Q: The target is a nuclear pore complex subunit from Bacteroidota, possibly one domain of it.

Target sequence: MLPILLDETQDTPRIILDEKQEQYWFSGTSIPENSKKFYEPVIQWVTEYIKQPNKETVVNFKMKYFNTSSTKSLLDIMDLFKEIARQGKPLIINWYFHHDDDDMYEAGVGFSKMVRFPFNFIKY

Starting antibody Fv, with VH and VL each numbered sequentially: VH: QVQLVQSGAEVKKPGSSVKVSCKASGGTFSELSLSWVRQAPGQGLEWMGGINLKRGKINYAQKFQGRVTITADESTSTAYMELSSLRSEDTAVYYCARIQPRGEDPIDGGNRGLDIWGQGTTVTVSS VL: QSALTQPASVSASPGQSITISCTGTSSDIRFGFGVSWYQQHPGKAPKLLIFDDSKRPSGVSHRFSGSKSGNTASLTISGLQAEDEADYYCSSYLGKRRYVFGTGTKVTVL

The two are predicted to dock like this:
Amino acid sequence: MLPILLDETQDTPRIILDEKQEQYWFSGTSIPENSKKFYEPVIQWVTEYIKQPNKETVVNFKMKYFNTSSTKSLLDIMDLFKEIARQGKPLIINWYFHHDDDDMYEAGVGFSKMVRFPFNFIKY
Amino acid sequence: QVQLVQSGAEVKKPGSSVKVSCKASGGTFSELSLSWVRQAPGQGLEWMGGINLKRGKINYAQKFQGRVTITADESTSTAYMELSSLRSEDTAVYYCARIQPRGEDPIDGGNRGLDIWGQGTTVTVSS
Amino acid sequence: QSALTQPASVSASPGQSITISCTGTSSDIRFGFGVSWYQQHPGKAPKLLIFDDSKRPSGVSHRFSGSKSGNTASLTISGLQAEDEADYYCSSYLGKRRYVFGTGTKVTVL
């Protein structure tokens, strides 16, 4: 598959989805004007990837901020990745949170509950 | 042990403002998170807003947005809640309460009860 | 923001057990960050009995227990005693220092 390599902007996250390098990263700020349109190609990429995922998939979320409309898109992406575990292949979802940012930690707990999948919480 | 001591009772006219203080002792003030809760006569508890003093982050209940202001003075270890444009319905006991600190591991995120309460401040709004 | 629903009153004789329900939306209860329970005697500030659905603070009697299933949390008081006559409130932590309280339940010891 061709990778997704999006640089961070003031309003949109850095996104790395690279099957060959085994890198799956979401980082930075997500406040796109149209979250559905912004995340549509990301959701399409993940939908295709999970048909034949790598032997192990480690997905990383290191967000600084995200708005309510981005929450829905991030949930959909996490639900898609969760299908890897249903296929019996290893899946790890890492949720990064700054030691000063209890709100980001709580956001990760919320996502994990809604997806019904355990996250690995990484303090930095 | 942390203790929260509030200012005394107040009688106010409709349309005025009240500023209730909450002095903390027995701990590190800048590490506290505090919640403001009120209770009208014969009624239940109602959340008004909260503050994380370490990060200066504040949230207000939508019902009070635009009328409530929460502030703090680190030099006196005192938090304040100011309610403006008072009405008779604002007659209540006003409490400050500590939000339970997480332990050393922030993964203990379910420990967020209100474990220490001030004695309450009665505010009466009458014409 | 609607309050969590509790029964207005519950009564029982000394030594009996009672259970107080606390019902809300899925965003308030099921997907909330933890339910707490408070006891309030007349003229007093509330006292924390239960946090994180089922945990007791140090010094709270084991006669108080909490649970949560779906959109309903429950407080059980076993071995009811005269001093348990009070008002009881549930609350859910919604994240970012935000809370919602229940309507309150008056417990009467007969």
């Amino acid at each position: 598959m061709l990778p997704i390599l999006l640089d961070e902007t003031q309003d949109t996250p850095r996104i790395i989805l690279d099957e060959k390098q085994e890198q799956y990263w979401f980082s930075g700020t997500s406040i796109p004007e149209n979250s559905k349109k912004f995340y549509e190609p990301v959701i399409q990429w993940v939908t295709e990837y999970i048909k034949q995922p790598n032997k192990e998939t480690v997905v990383n979320f290191k967000m600084k901020y995200f708005n309510t409309s981005s929450t829905k898109s991030l949930l959909d992406i996490m639900d898609l990745f969760k299908e890897i575990a249903r296929q019996g292949k290893p899946l790890i979802i890492n949720w990064y949170f700054h030691h000063d940012d209890d709100d980001m930690y709580e956001a990760g707990v919320g996502f994990s509950k809604m997806v019904r999948f355990p996250f690995n919480f990484i303090k930095y | 042990q942390v203790q929260l001591v509030q200012s005394g009772a107040e009688v106010k006219k409709p349309g005025s403002s009240v500023k209730v203080s909450c002095k903390a002792s027995g701990g590190t003030f800048s590490e506290l998170s505090l919640s403001w809760v009120r209770q009208a006569p014969g009624q239940g508890l109602e959340w008004m807003g909260g503050i994380n003093l370490k990060r200066g982050k504040i949230n207000y209940a939508q019902k009070f947005q635009g009328r409530v202001t929460i502030t703090a003075d680190e030099s006196t270890s005192t938090a304040y809640m100011e309610l403006s444009s008072l009405r008779s319905e604002d007659t209540a006991v006003y409490y400050c309460a500590r939000i339970q600190p997480r332990g050393e591991d922030p993964i203990d995120g379910g420990n967020r009860g209100l474990d220490i309460w001030g004695q309450g401040t009665t505010v009466t709004v009458s014409s | 923001q609607s309050a969590l629903t509790q029964p207005a009153s519950v009564s029982a004789s000394p030594g009996q057990s009672i259970t107080i329900s606390c019902t809300g939306t899925s965003s308030d209860i099921r997907f909330g960050f933890g339910v707490s329970w408070y006891q309030q005697h007349p003229g007093k500030a509330p006292k924390l009995l239960i946090f994180d659905d089922s945990k007791r603070p140090s010094g709270v009697s084991h006669r108080f227990s909490g649970s949560k299933s779906g959109n309903t949390a429950s407080l059980t008081i076993s071995g009811l005693q005269a001093e348990d006559e009070a008002d009881y409130y549930c609350s859910s932590y919604l994240g970012k220092r935000r809370y919602v309280f229940g309507t309150g339940t008056k417990v009467t010891v007969l």

A: All structures and binding effects here are computed rather than measured, so they may be mistaken.

Q: The first round puts leucine in place of VL Tyr93, in CDR-L3, which hydrogen-bonds to and packs against the target's helical Glu106. What happens?

A: Predicted affinity falls sharply, and no reliable pose emerges. Leucine is hydrophobic but has no hydroxyl to offer the carboxylate, a likely reason for the loss.

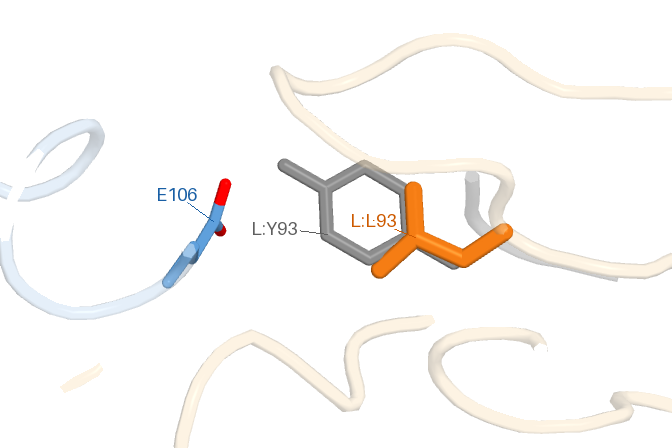
Leucine in place of VL Tyr93, overlaid near target Glu106, with the old side chain gray, the new one orange and target residues blue. Here and below, any dashes link polar atoms that lie close in one sampled model; the description keeps to bonds found in a majority of the models.

Q: What about serine in place of VH Asp108, a CDR-H3 residue that only grazes target Tyr105?

A: It ranks about the same, so the starting design remains the running best. The antibody docks differently, with the serine against target Tyr65 and Phe66 and hydrogen-bonded to the latter's backbone. These contacts belong to another pose and bring no predicted gain.

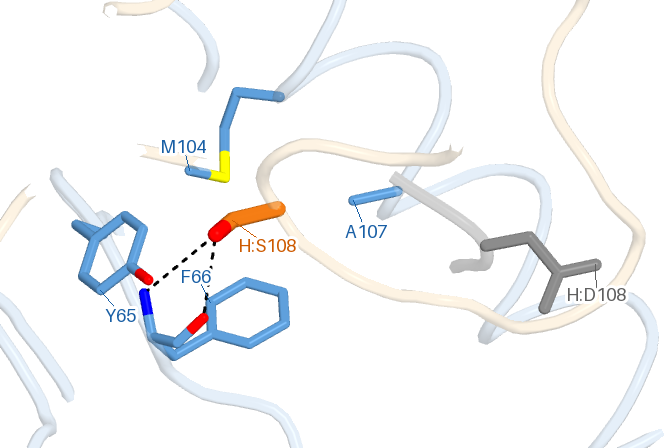
Serine in place of VH Asp108, overlaid near target Tyr65, Phe66, Met104 and Ala107.

Q: VH Arg102, in CDR-H3, forms salt bridges with target Asp102 and Glu106 and packs against Tyr105 and Glu106. How does asparagine fare in its place?

A: Far worse in the ranking, with no trustworthy pose. Short, neutral asparagine probably cannot span that stretch of helix.

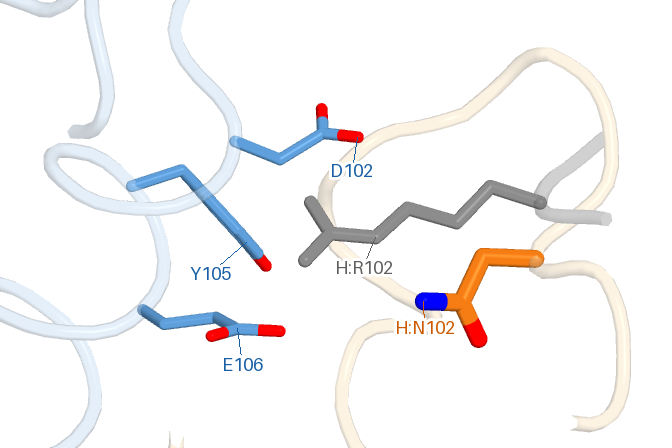
Asparagine in place of VH Arg102, with target Asp102, Tyr105 and Glu106.

Q: And lysine in place of that same VH Arg102?

A: This too is expected to hurt badly, and the model cannot place the antibody with confidence. Positive charge alone seems insufficient. Arginine's broad, flat end may supply packing that lysine cannot.

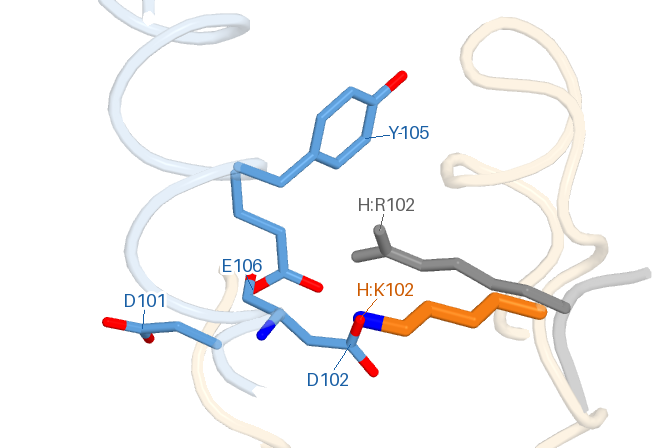
Lysine in place of VH Arg102, overlaid near target Asp101, Asp102, Tyr105 and Glu106.

Q: Back at VL Tyr93, the partner of target Glu106, what does histidine do in its place?

A: The predicted effect is strongly negative, again without a dependable pose. Histidine is aromatic and can donate a hydrogen bond, but its shorter reach may leave it too far from the carboxylate.

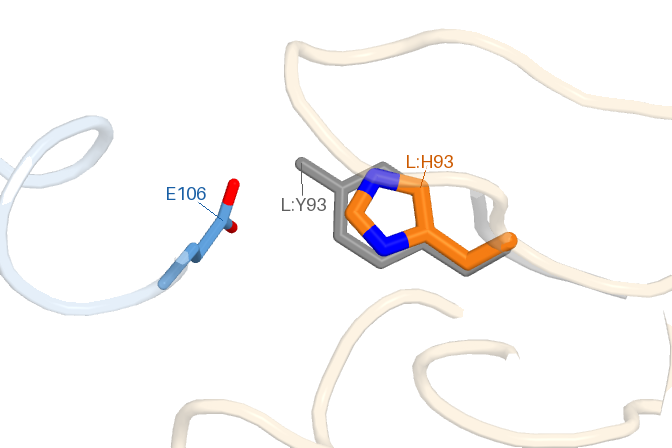
Histidine in place of VL Tyr93, overlaid near target Glu106.

Q: Next come lysine in place of VH Arg112, which pairs with target Asp102 from CDR-H3, and aspartate in place of VL Phe31, which brushes target Met114 from CDR-L1. What is the result?

A: Predicted affinity holds roughly steady, and neither swap is kept. The pose changes: the lysine pairs with target Asp103 and Glu106, while the aspartate hydrogen-bonds to Tyr65 through a backbone contact and packs and hydrogen-bonds with Asn67. The new arrangement apparently just trades one set of contacts for another.

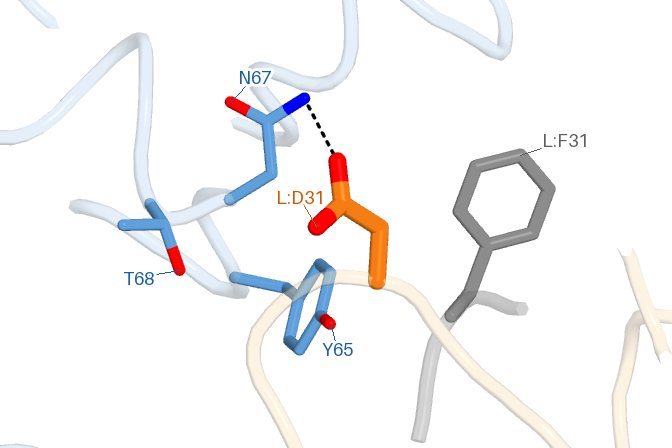
Aspartate in place of VL Phe31, overlaid near target Tyr65, Asn67 and Thr68.

Q: VH Arg55, in CDR-H2, packs against target loop residues Asp100 and Asp101 and hydrogen-bonds to the Asp100 backbone. What if tyrosine goes in its place, with tryptophan in place of VH Arg102 on the target's helix?

A: The pair is level by the score and is not carried forward. The tyrosine hydrogen-bonds to the target's His99 backbone and packs on Asp100 and Asp102, and the tryptophan lies against Tyr105, Glu106 and Val109. Target Asp102 gains a hydrogen bond from VH Asn52 and salt bridges from VH Lys57 and VL Arg97. A large flat ring may therefore substitute for VH Arg102 when neighbours take over the charge pairing.

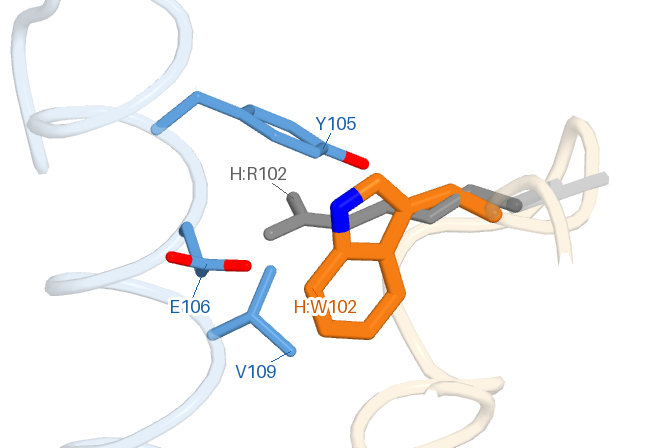
Tryptophan in place of VH Arg102, overlaid near target Tyr105, Glu106 and Val109.

Q: How about lysine in place of VL Tyr93, facing target Glu106?

A: It ranks far worse and yields no convincing pose, although a salt bridge might seem possible. Taken with leucine and histidine, this suggests the site needs tyrosine's combination of a rigid ring and a far-reaching hydroxyl.

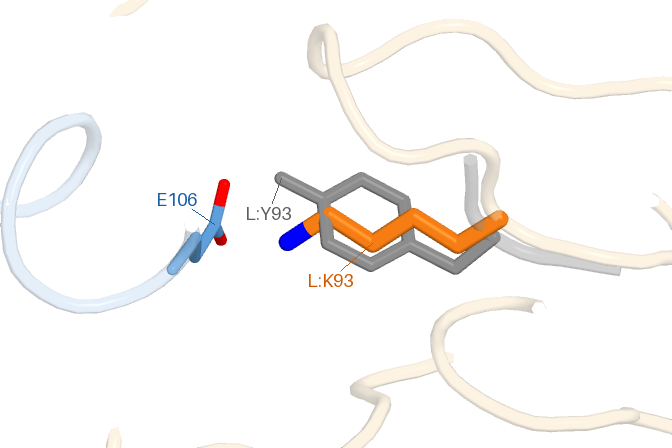
Lysine in place of VL Tyr93, overlaid near target Glu106.

Q: VL Arg30, in CDR-L1, sits near the like-charged target Arg116, and VL Arg97, in CDR-L3, pairs with target Asp103. What follows from tyrosine in place of the first and lysine in place of the second?

A: A steep fall in predicted affinity, with the pose left uncertain. Lysine may reproduce the Asp103 pairing poorly, or the tyrosine may not fit; this round cannot separate them.

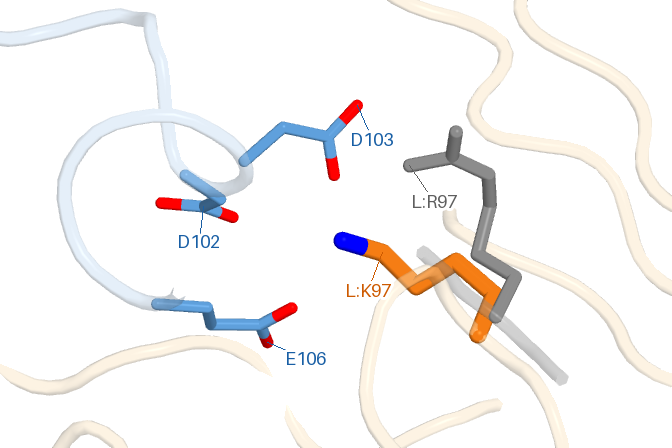
Lysine in place of VL Arg97, with target Asp102, Asp103 and Glu106.

Q: What about glutamate in place of VL Arg30, on its own, beside target Arg116?

A: Predicted affinity rises, and this becomes the running best. The glutamate forms a salt bridge with that loop arginine, so the gain plausibly comes from turning repulsion into attraction.

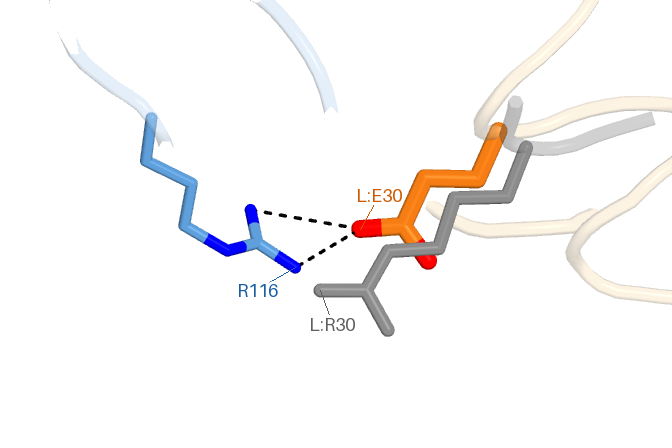
Glutamate in place of VL Arg30, with target Arg116.

Q: In that design, VH Arg55 packs, hydrogen-bonds and pairs with target Asp100, while its CDR-H2 neighbour VH Lys57 pairs with Asp101 and Asp103. How do tyrosine in place of VH Arg55 and tryptophan in place of VH Lys57 perform?

A: They are greatly inferior by the score, and no credible pose results. Removing two positive charges opposite an aspartate cluster is the likely cause. The tyrosine was tolerated earlier, which casts suspicion on the tryptophan, but neither swap is isolated.

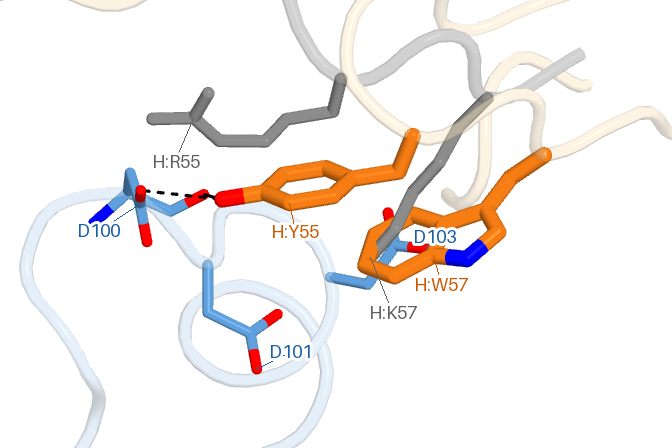
Tyrosine in place of VH Arg55 and tryptophan in place of VH Lys57, with target Asp100, Asp101 and Asp103.

Q: VH Arg112 now has only glancing contact with target Asp102 and Glu106. What does lysine in its place do alone?

A: The ranking hardly moves, so the arginine stays. The lysine gains a salt bridge to target Asp102, but VH Lys57 loses its bridge to Asp101, and VH Arg102 loses its bridge and packing with Glu106. These changes may cancel out.

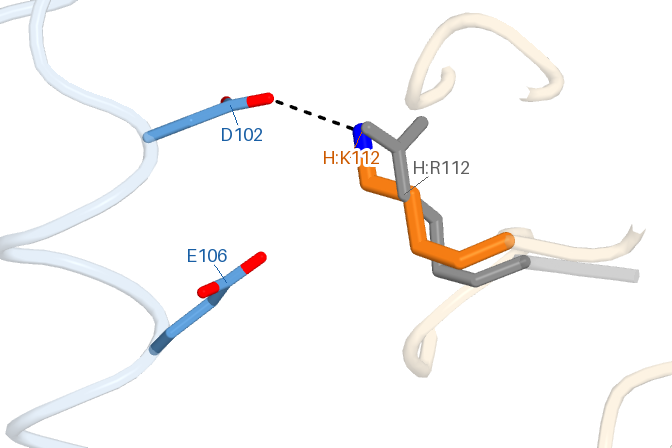
Lysine in place of VH Arg112, with target Asp102 and Glu106.

Q: And threonine in place of VL Gly95, a CDR-L3 residue that scarcely meets target Glu106?

A: The predicted effect is negative, so the glycine remains. Threonine does pack against Glu106, and the contacts do not explain the drop. The loop may need glycine's flexibility.

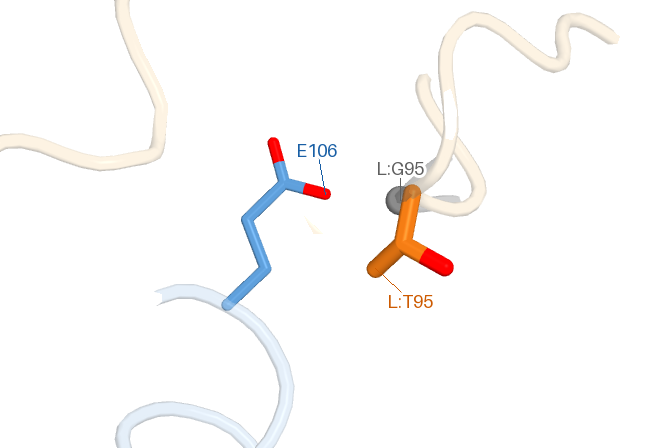
Threonine in place of VL Gly95, with target Glu106.

Q: VH Asn52, in CDR-H2, has no steady target contact, while VH Arg102 still engages target Asp102, Tyr105 and Glu106. What comes of lysine in place of VH Asn52 with tryptophan in place of VH Arg102?

A: The pair is expected to help and joins VL Glu30 in the running best. The lysine pairs with target Asp102 and hydrogen-bonds to the Asp100 backbone. The tryptophan packs against target Phe97, His99 through Asp102, and Tyr105. VL Arg97 gains a bridge to Asp102, while VH Arg55 loses its packing and backbone bond at Asp100 and VH Lys57 its bridge to Asp101. Lysine may supply the charge while tryptophan supplies surface, but neither earns the credit alone.

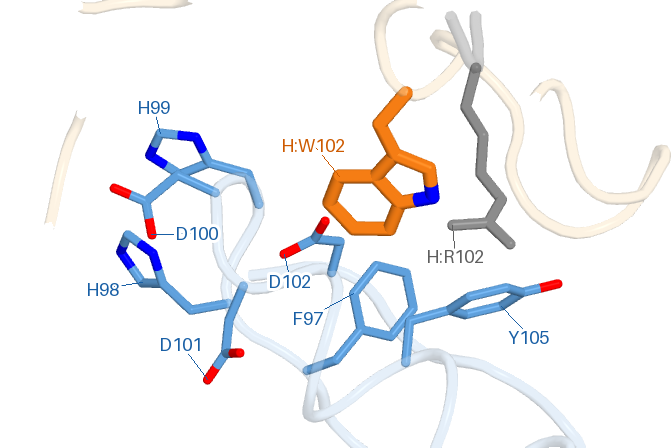
Tryptophan in place of VH Arg102, with target Phe97, His98, His99, Asp100, Asp101, Asp102 and Tyr105.

Q: Which design is best overall?

A: The one with VL Glu30, VH Lys52 and VH Trp102. It ranks far better than the start, and its predicted interface is moderately confident.

Final sequence: VH: QVQLVQSGAEVKKPGSSVKVSCKASGGTFSELSLSWVRQAPGQGLEWMGGIKLKRGKINYAQKFQGRVTITADESTSTAYMELSSLRSEDTAVYYCARIQPWGEDPIDGGNRGLDIWGQGTTVTVSS VL: QSALTQPASVSASPGQSITISCTGTSSDIEFGFGVSWYQQHPGKAPKLLIFDDSKRPSGVSHRFSGSKSGNTASLTISGLQAEDEADYYCSSYLGKRRYVFGTGTKVTVL

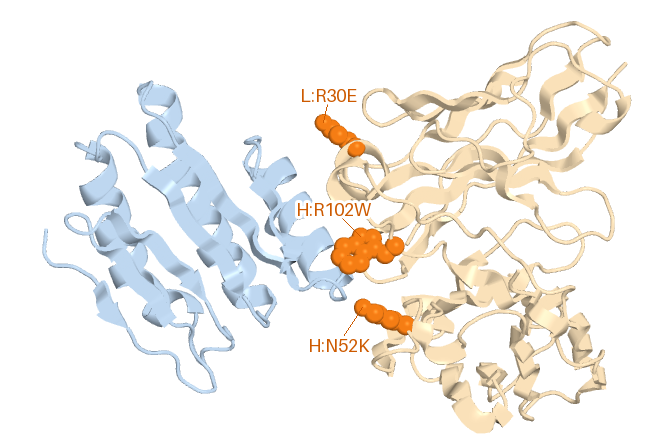
The whole final complex, with the target pale blue, the binder pale orange and side chains that differ from the start as orange spheres.

Q: What does this target want from a binder?

A: The predictions favor positive side chains around target Asp100, Asp102 and Asp103, supplied by VH Lys52, Lys54, Arg55, Lys57 and Arg112 and by VL Arg97. They favor a large, flat side chain at VH 102, with tryptophan and VH Pro106 covering target Phe97 and Tyr105, and VH Ile107 against Phe121. Target Glu106 suits the ring and hydroxyl of VL Tyr93, with VL Phe33 packing alongside. Near target Arg116, glutamate is preferred to arginine at VL 30, although its salt bridge is not among the final contacts.

The predictions argue against replacing VL Tyr93, putting asparagine or lysine at VH 102, putting threonine at VL 95, or trading both VH Arg55 and Lys57 for aromatic rings.